# Minibinder mutations against a secreted Actinokineospora protein

Target sequence: MAPASATTLVIPCTPDPANNRWSCTNRPNTEIIDDHVTVGHLQRSRNYFFCRQDGDGPLGTHWIYTRADNGNYGFARGNDVFETDGLPDC

Starting design, a 64-residue minibinder: NNVLESEEDRLAAVQVVQMYRQEGVDVPANPELARLAEKFETGAEPTTEADDLRLNSLLMEAAQ

The predicted pose of the binder on its target:
């Protein structure tokens, strides 16, 4: 049995199926972007997210759809939201 | 759009502190940051939304 302390703490996205959303951990003040424009931020680090959209570039970027603190909808950069593999495709 | 589950929020904060430590932030060098990080990491006292927002602000400032 390997000790858990040998790995970084990772908290997976948790489904909230009644509301078709997932709670996930994100970096503090994650920027929320719509069509290349910053539309808001997520100040706290645990938020609800709706779906994941993989990019089609050679480096394989991905984006996570959510609602910012100010109520605007948009995408967080995939590197700002942890362990999102379980989210549905947008 | 924030999740308001105190244990889930606490563990997410611990994950974020670990991430900043791995990125080179010297948490012990800032006493307020160290105190708040310990509060989330031990879970000995209830944490609040204000604690969470303050922790995040201090982490971002320290990472500059």
């Amino acid at each position: 049995m390997a000790p858990a302390s040998a790995t970084t703490l990772v908290i997976p996205c948790t489904p909230d199926p009644a509301n078709n959303r997932w709670s996930c951990t994100n970096r503090p003040n994650t920027e929320i972007i719509d069509d290349h424009v910053t539309v808001g931020h997520l100040q706290r680090s645990r938020n609800y997210f709706f779906c994941r959209q993989d990019g089609d570039g050679p480096l394989g970027t991905h984006w996570i759809y959510t609602r910012a603190d100010n109520g605007n909808y948009g995408f967080a950069r995939g590197n700002d939201v942890f362990e999102t593999d379980g989210l549905p495709d947008c | 759009n924030n999740v308001l589950e105190s244990e889930e929020d606490r563990l997410a904060a611990v994950q974020v502190v670990q991430m900043y430590r791995q990125e080179g932030v010297d948490v012990p060098a800032n006493p307020e940051l160290a105190r708040l990080a310990e509060k989330f990491e031990t879970g000995a006292e209830p944490t609040t939304e204000a604690d969470d927002l303050r922790l995040n602000s201090l982490l971002m400032e320290a990472a500059q």

The site on this secreted protein consists mostly of loops: target residues Thr7 to Ile11, Asn26 to Pro28, Gln43 to Ser45, and Phe82. Strands contribute Thr14, Ser23, Thr25, Asn29 and Arg46. Binder helix 1 runs from target Arg46 past Ile11 and Leu9 to Arg27, while helix 3 lies against target Gln43 to Ser45, Pro28 and Asn29.

All structures and outcomes here are computed predictions of the interface, not measurements. Each step is compared with the working design, the best one up to that point.

## Step 1: A13D

Binder Ala13, in helix 1, has no steady contact with the target. Replacing it with aspartate reduces predicted binding. Asp13 only grazes target Ser45, so the contacts explain little, though a charge beside the interface with no partner may be costly.

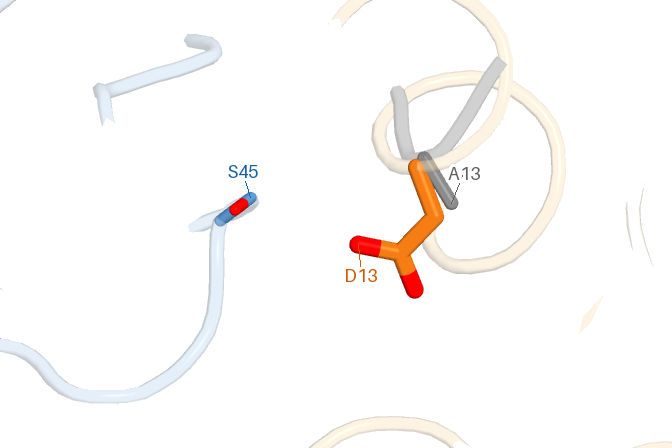
A13D near target Ser45, with the old side chain in gray, the new one in orange and target residues in blue. The close-ups each come from a single predicted structure, whose polar contacts are dashed; only those that persist from model to model count as bonds in the text.

## Step 2: E8Y+L11F

Two helix 1 residues become aromatic: Glu8, which packs and forms a salt bridge with target Arg46, and Leu11, which rests on target Ile11. Predicted binding is greatly reduced. Both rings reach target Ile11, and Phe11 also meets Leu9, but the salt bridge is gone and binder Leu53 leaves target Arg44. The added packing probably cannot repay these losses, although the mutations cannot be judged separately.

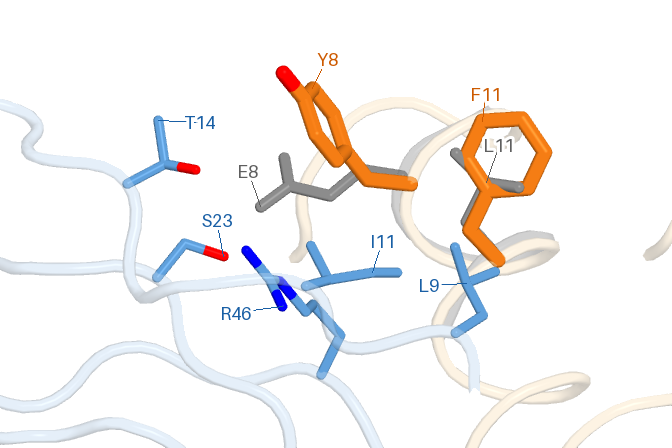
E8Y+L11F with target Leu9, Ile11, Thr14, Ser23 and Arg46.

## Step 3: N56E

Binder Asn56, in helix 3, packs against target Pro28 and hydrogen bonds to Ser45 and the Gln43 backbone. Glutamate here is predicted to impair binding severely, and the complex cannot be modelled reliably. An amide both donates and accepts hydrogen bonds, whereas the longer, charged glutamate only accepts, which likely suits this spot poorly.

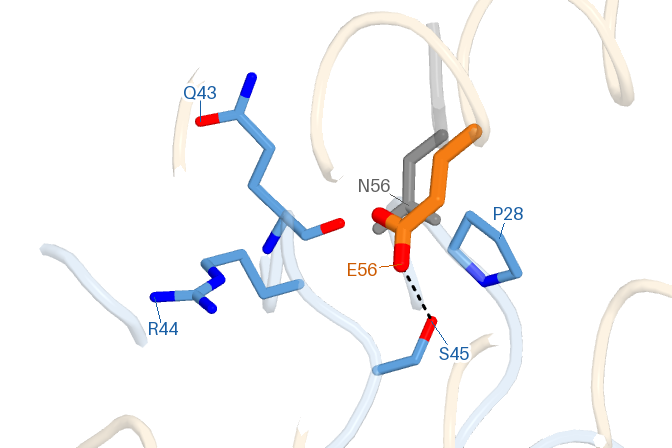
N56E with target Pro28, Gln43, Arg44 and Ser45.

## Step 4: A12V

Binder Ala12, in helix 1, sits against target Thr25 and Arg46. With valine in its place, predicted binding is sharply reduced. Val12 touches target Ile11, Ser45 and Arg46 but not Thr25, and binder Asn56 loses its hydrogen bond to Ser45. The branched side chain seems to crowd the site and disturb its neighbors.

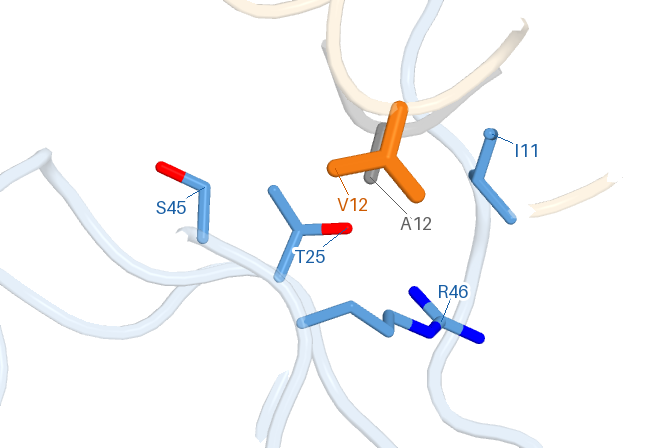
A12V with target Ile11, Thr25, Ser45 and Arg46.

## Step 5: A12F

The same alanine, lying on target Thr25 and Arg46, becomes phenylalanine. Predicted binding is again much reduced, this time with no trustworthy placement of the binder. Together with the valine result, this suggests that there is little spare room at position 12.

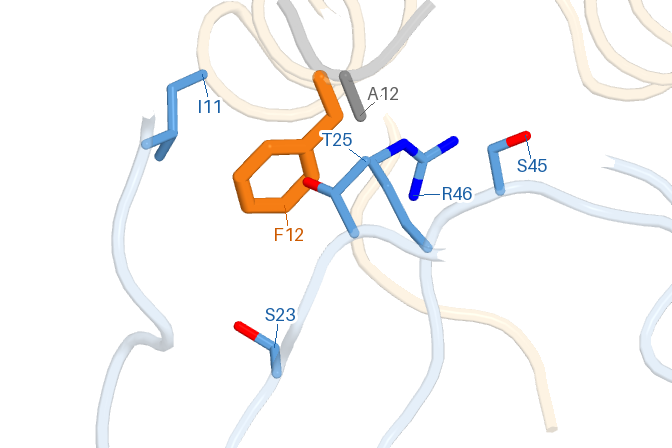
A12F with target Ile11, Ser23, Thr25, Ser45 and Arg46.

## Step 6: D52W

Binder Asp52, in helix 3, packs against target Arg44 and forms a salt bridge with it. Tryptophan is predicted to impair binding. The ring lies on target Arg44 and Ser45, but the charge pair disappears, as does binder Leu53's contact with Arg44. A small polar group probably fits this loop better.

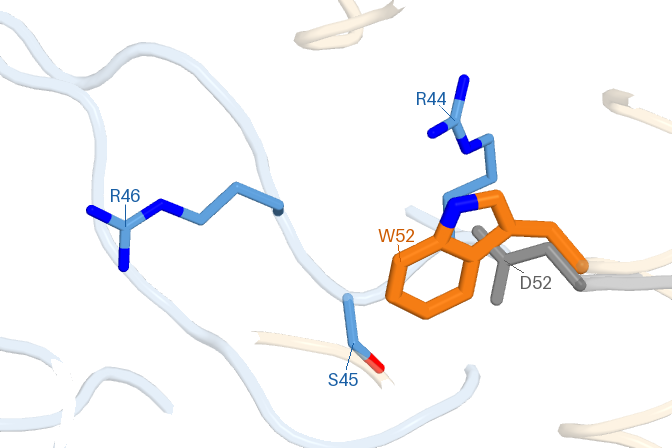
D52W with target Arg44, Ser45 and Arg46.

## Step 7: E8Q

Binder Glu8, the salt-bridge partner of target Arg46, becomes neutral glutamine of nearly the same shape. Predicted binding is reduced. Gln8 hydrogen bonds to target Thr14, Ser23 and Arg46, while binder Gln18 loses its bond to the target's Leu9 backbone. Both replacements at position 8 remove the charge, which suggests that the salt bridge matters.

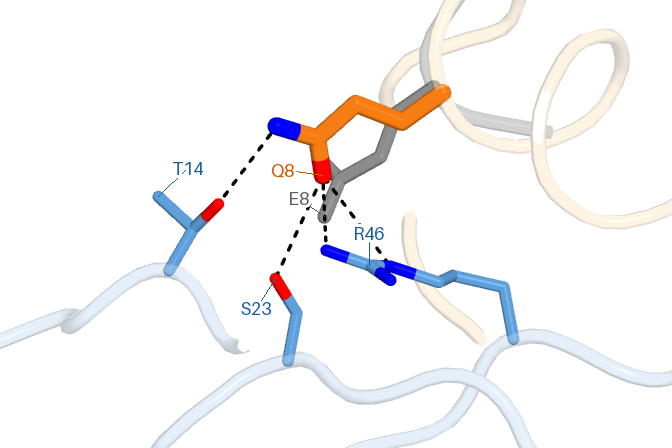
E8Q with target Thr14, Ser23 and Arg46.

## Step 8: N1L

Asn1, at the binder's N-terminus, just brushes target Asn47. Changing it to leucine improves predicted binding, and N1L enters the working design. Leu1 makes no steady target contact. Elsewhere, binder Ala12 now packs against target Ser45, and binder Asp52 trades its Arg44 salt bridge for hydrogen bonds to the Ser45 side chain and backbone. The benefit appears indirect, and the contacts do not show how leucine causes it.

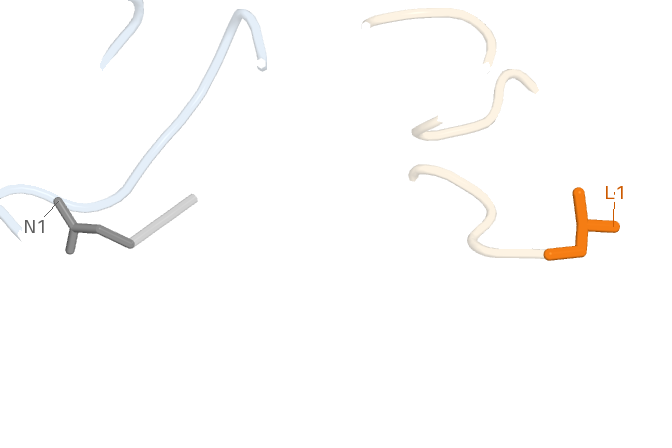
N1L, with the old binder laid onto the new pose and no target residue close enough to draw.

## Step 9: L4V+Q22N

Two binder side chains are shortened: Leu4, a loop residue with no steady target contact, and Gln22 in helix 1, which by now only skims target Thr8. Predicted binding is improved, and both mutations are kept. Val4 stays clear of the target, while Asn22 hydrogen bonds to Thr8. Binder Gln18 also packs against Thr8, and binder Glu8 swaps packing on target Thr14 for a hydrogen bond to Ser23. A closer fit around Thr8 may help, but neither mutation is tested alone.

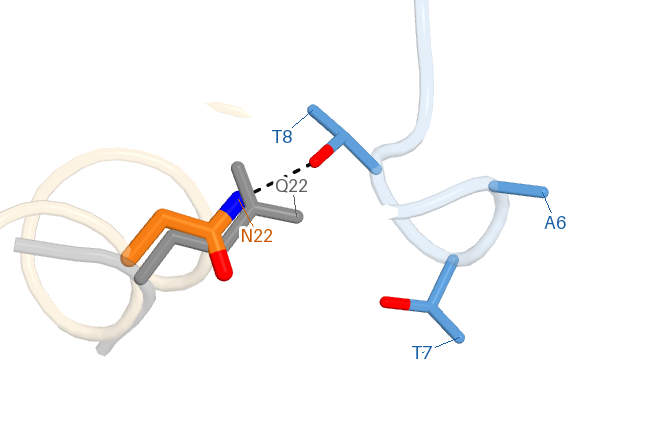
Q22N with target Ala6, Thr7 and Thr8.

## Step 10: L11Y+N56T

Tyrosine replaces binder Leu11, which packs against target Leu9 and Ile11. Threonine replaces binder Asn56, which contacts target Pro28, Gln43 and Ser45. The pair is predicted to impair binding heavily, and no dependable pose emerges. Threonine may be too short to keep the asparagine's hydrogen bonds, or tyrosine too bulky for the hydrophobic patch.

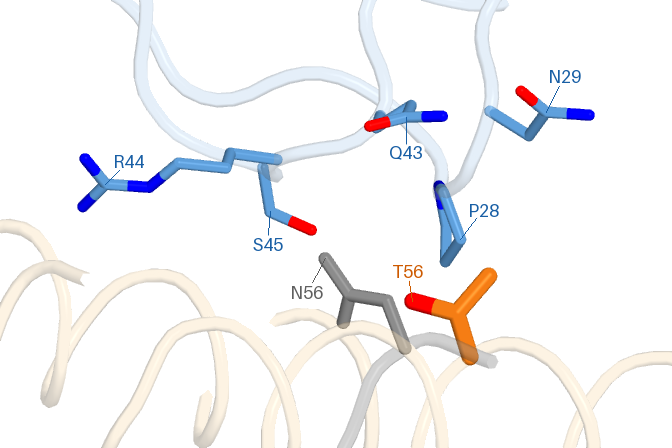
N56T with target Pro28, Asn29, Gln43, Arg44 and Ser45.

## Step 11: A13D

Aspartate is tried again at binder Ala13, which now lightly touches target Ser45. Predicted binding is greatly reduced. Asp13 itself makes only glancing contact with Ser45, but binder Asp52 loses its hydrogen bond to that residue's backbone. The added charge may unsettle the polar contacts there.

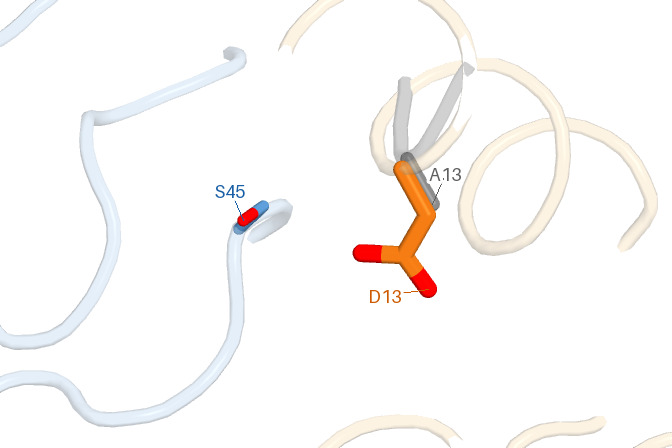
A13D beside target Ser45.

## Step 12: N56E

Binder Asn56 still packs on target Pro28 and bonds to Gln43 and Ser45 when glutamate is retried. As before, predicted binding is far lower and the pose cannot be trusted. The need for a compact, neutral amide seems to persist in the updated design.

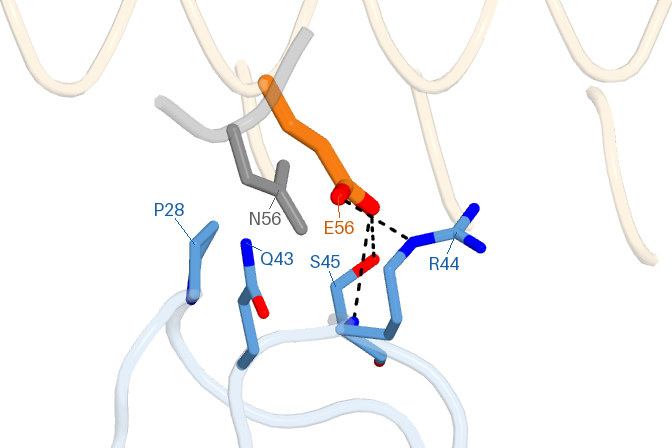
N56E beside target Pro28, Gln43, Arg44 and Ser45.

## Step 13: E23R+E49R

Two binder glutamates become arginines: Glu23 in helix 1, salt-bridged to target Arg27, and Glu49 in helix 3, packed against and salt-bridged to target Arg44. This is predicted to impair binding strongly. Each new arginine sits near a target arginine, so repulsion is the likely cause, though their shares are unknown. Binder Met19 also loses contact with target Arg27, and binder Asp52 loses its bonds to Ser45.

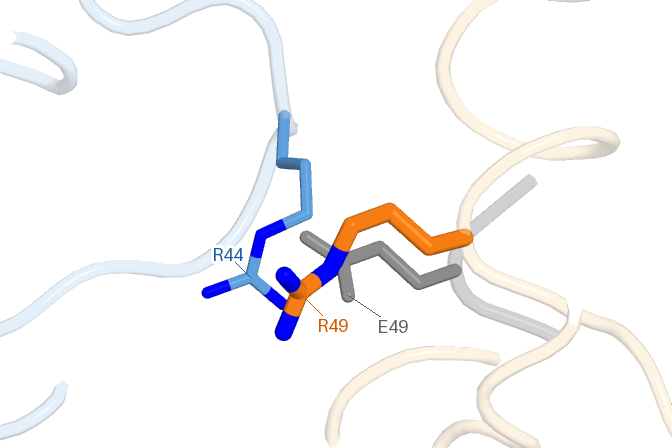
E49R beside target Arg44.

## Step 14: A12S

Binder Ala12, now against target Thr25, Ser45 and Arg46, gains a hydroxyl as serine. Predicted binding is improved, and the working design takes A12S. Ser12 keeps the packing and adds hydrogen bonds to target Thr25 and Arg46. Binder Glu8 returns to target Thr14 and lets go of Ser23, while binder Asp52 stops packing on Arg44. Serine appears small enough to fit where valine and phenylalanine struggle, and polar enough to engage its surroundings.

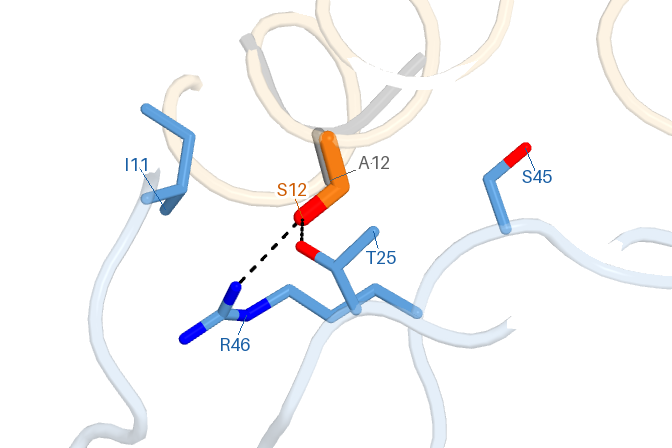
A12S with target Ile11, Thr25, Ser45 and Arg46.

## Step 15: S12D+M19K

Aspartate replaces binder Ser12, which bonds to target Thr25 and Arg46. Lysine replaces binder Met19, which packs against target Arg27 and Phe82 from helix 1. Predicted binding is drastically reduced, leaving the binder's position uncertain. Aspartate may overfill the tight site despite the nearby Arg46, and lysine would bring positive charge toward Arg27. Either could be responsible.

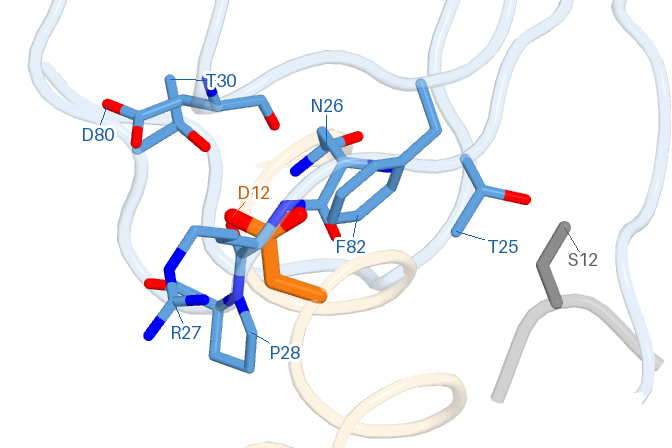
S12D, with the variant laid onto the earlier design's pose, near target Thr25, Asn26, Arg27, Pro28 and Phe82.

## Step 16: Y20E

Binder Tyr20, in helix 1, lies against target Pro28. Swapping it for glutamate greatly reduces predicted binding, and no reliable complex results. Aromatic rings stack well on proline, and a carboxylate probably cannot replace that surface.

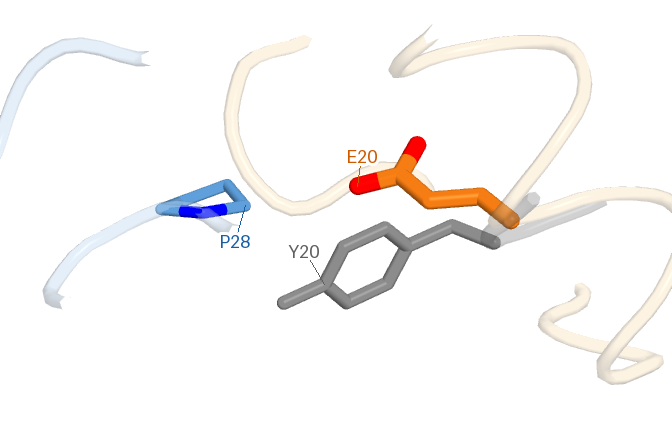
Y20E beside target Pro28.

## Step 17: Y20I

Isoleucine offers a nonpolar alternative to binder Tyr20 on target Pro28. It too is predicted to impair binding severely. Ile20 still touches Pro28, and binder Leu59 and Asp52 gain packing on target Pro28 and Arg44, respectively. However, binder Met60 leaves Pro28, and binder Asn56 loses its bond to the target's Gln43 backbone. Hydrophobicity alone seems insufficient, and the broad ring may help position helix 3.

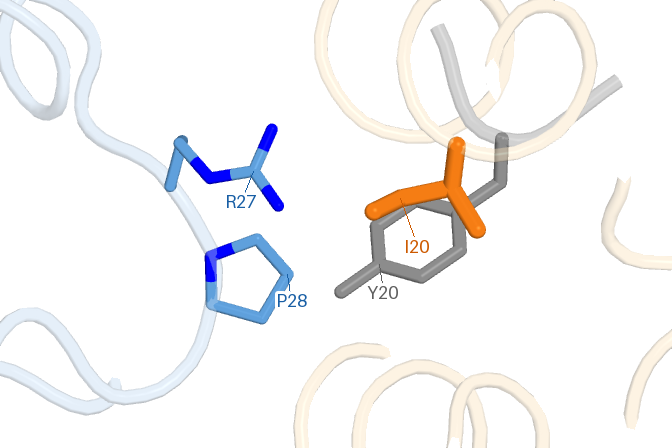
Y20I with target Arg27 and Pro28.

## The best design

The best design carries N1L+L4V+A12S+Q22N: LNVVESEEDRLSAVQVVQMYRNEGVDVPANPELARLAEKFETGAEPTTEADDLRLNSLLMEAAQ

Its predicted binding is greatly improved over the start, and its interface is modelled with confidence. In this model, binder Glu5 and Asp9 form salt bridges with target Arg44, while the Asn22 bond to target Thr8 is no longer seen.

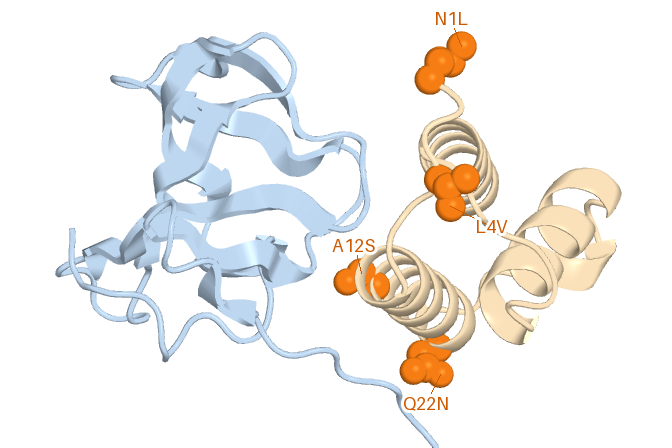
The final complex, with the target in pale blue, the binder in pale orange and side chains that differ from the start as orange spheres.

## What this target wants from a binder

The predictions favor acidic residues facing the target's arginines: Glu8 at Arg46, Glu23 at Arg27, and acidic neighbors such as Glu49 around Arg44. They also favor compact polar side chains at the center of the site. Binder Ser12 bonds to target Thr25 and Arg46, Asp52 to Ser45, and Asn56 to Ser45 and the Gln43 backbone.

Around these, the models favor aromatic Tyr20 on target Pro28, flanked by binder Val16 and Met60. Binder Leu11 covers target Leu9 and Ile11, and Met19 covers Arg27 and Phe82, though both are changed only in paired mutations. Binder Gln15 and Gln18 bond to the target backbone at Ile11 and Leu9 but are untested.

The predictions argue against bulk at binder positions 12 and 52, acidic residues at 13 and 56, and removal of the charge at 8 or the ring at 20. They also disfavor positive charge facing the target's arginines. Extra contacts tend not to pay when they displace an existing salt bridge or hydrogen bond and leave only packing in its place.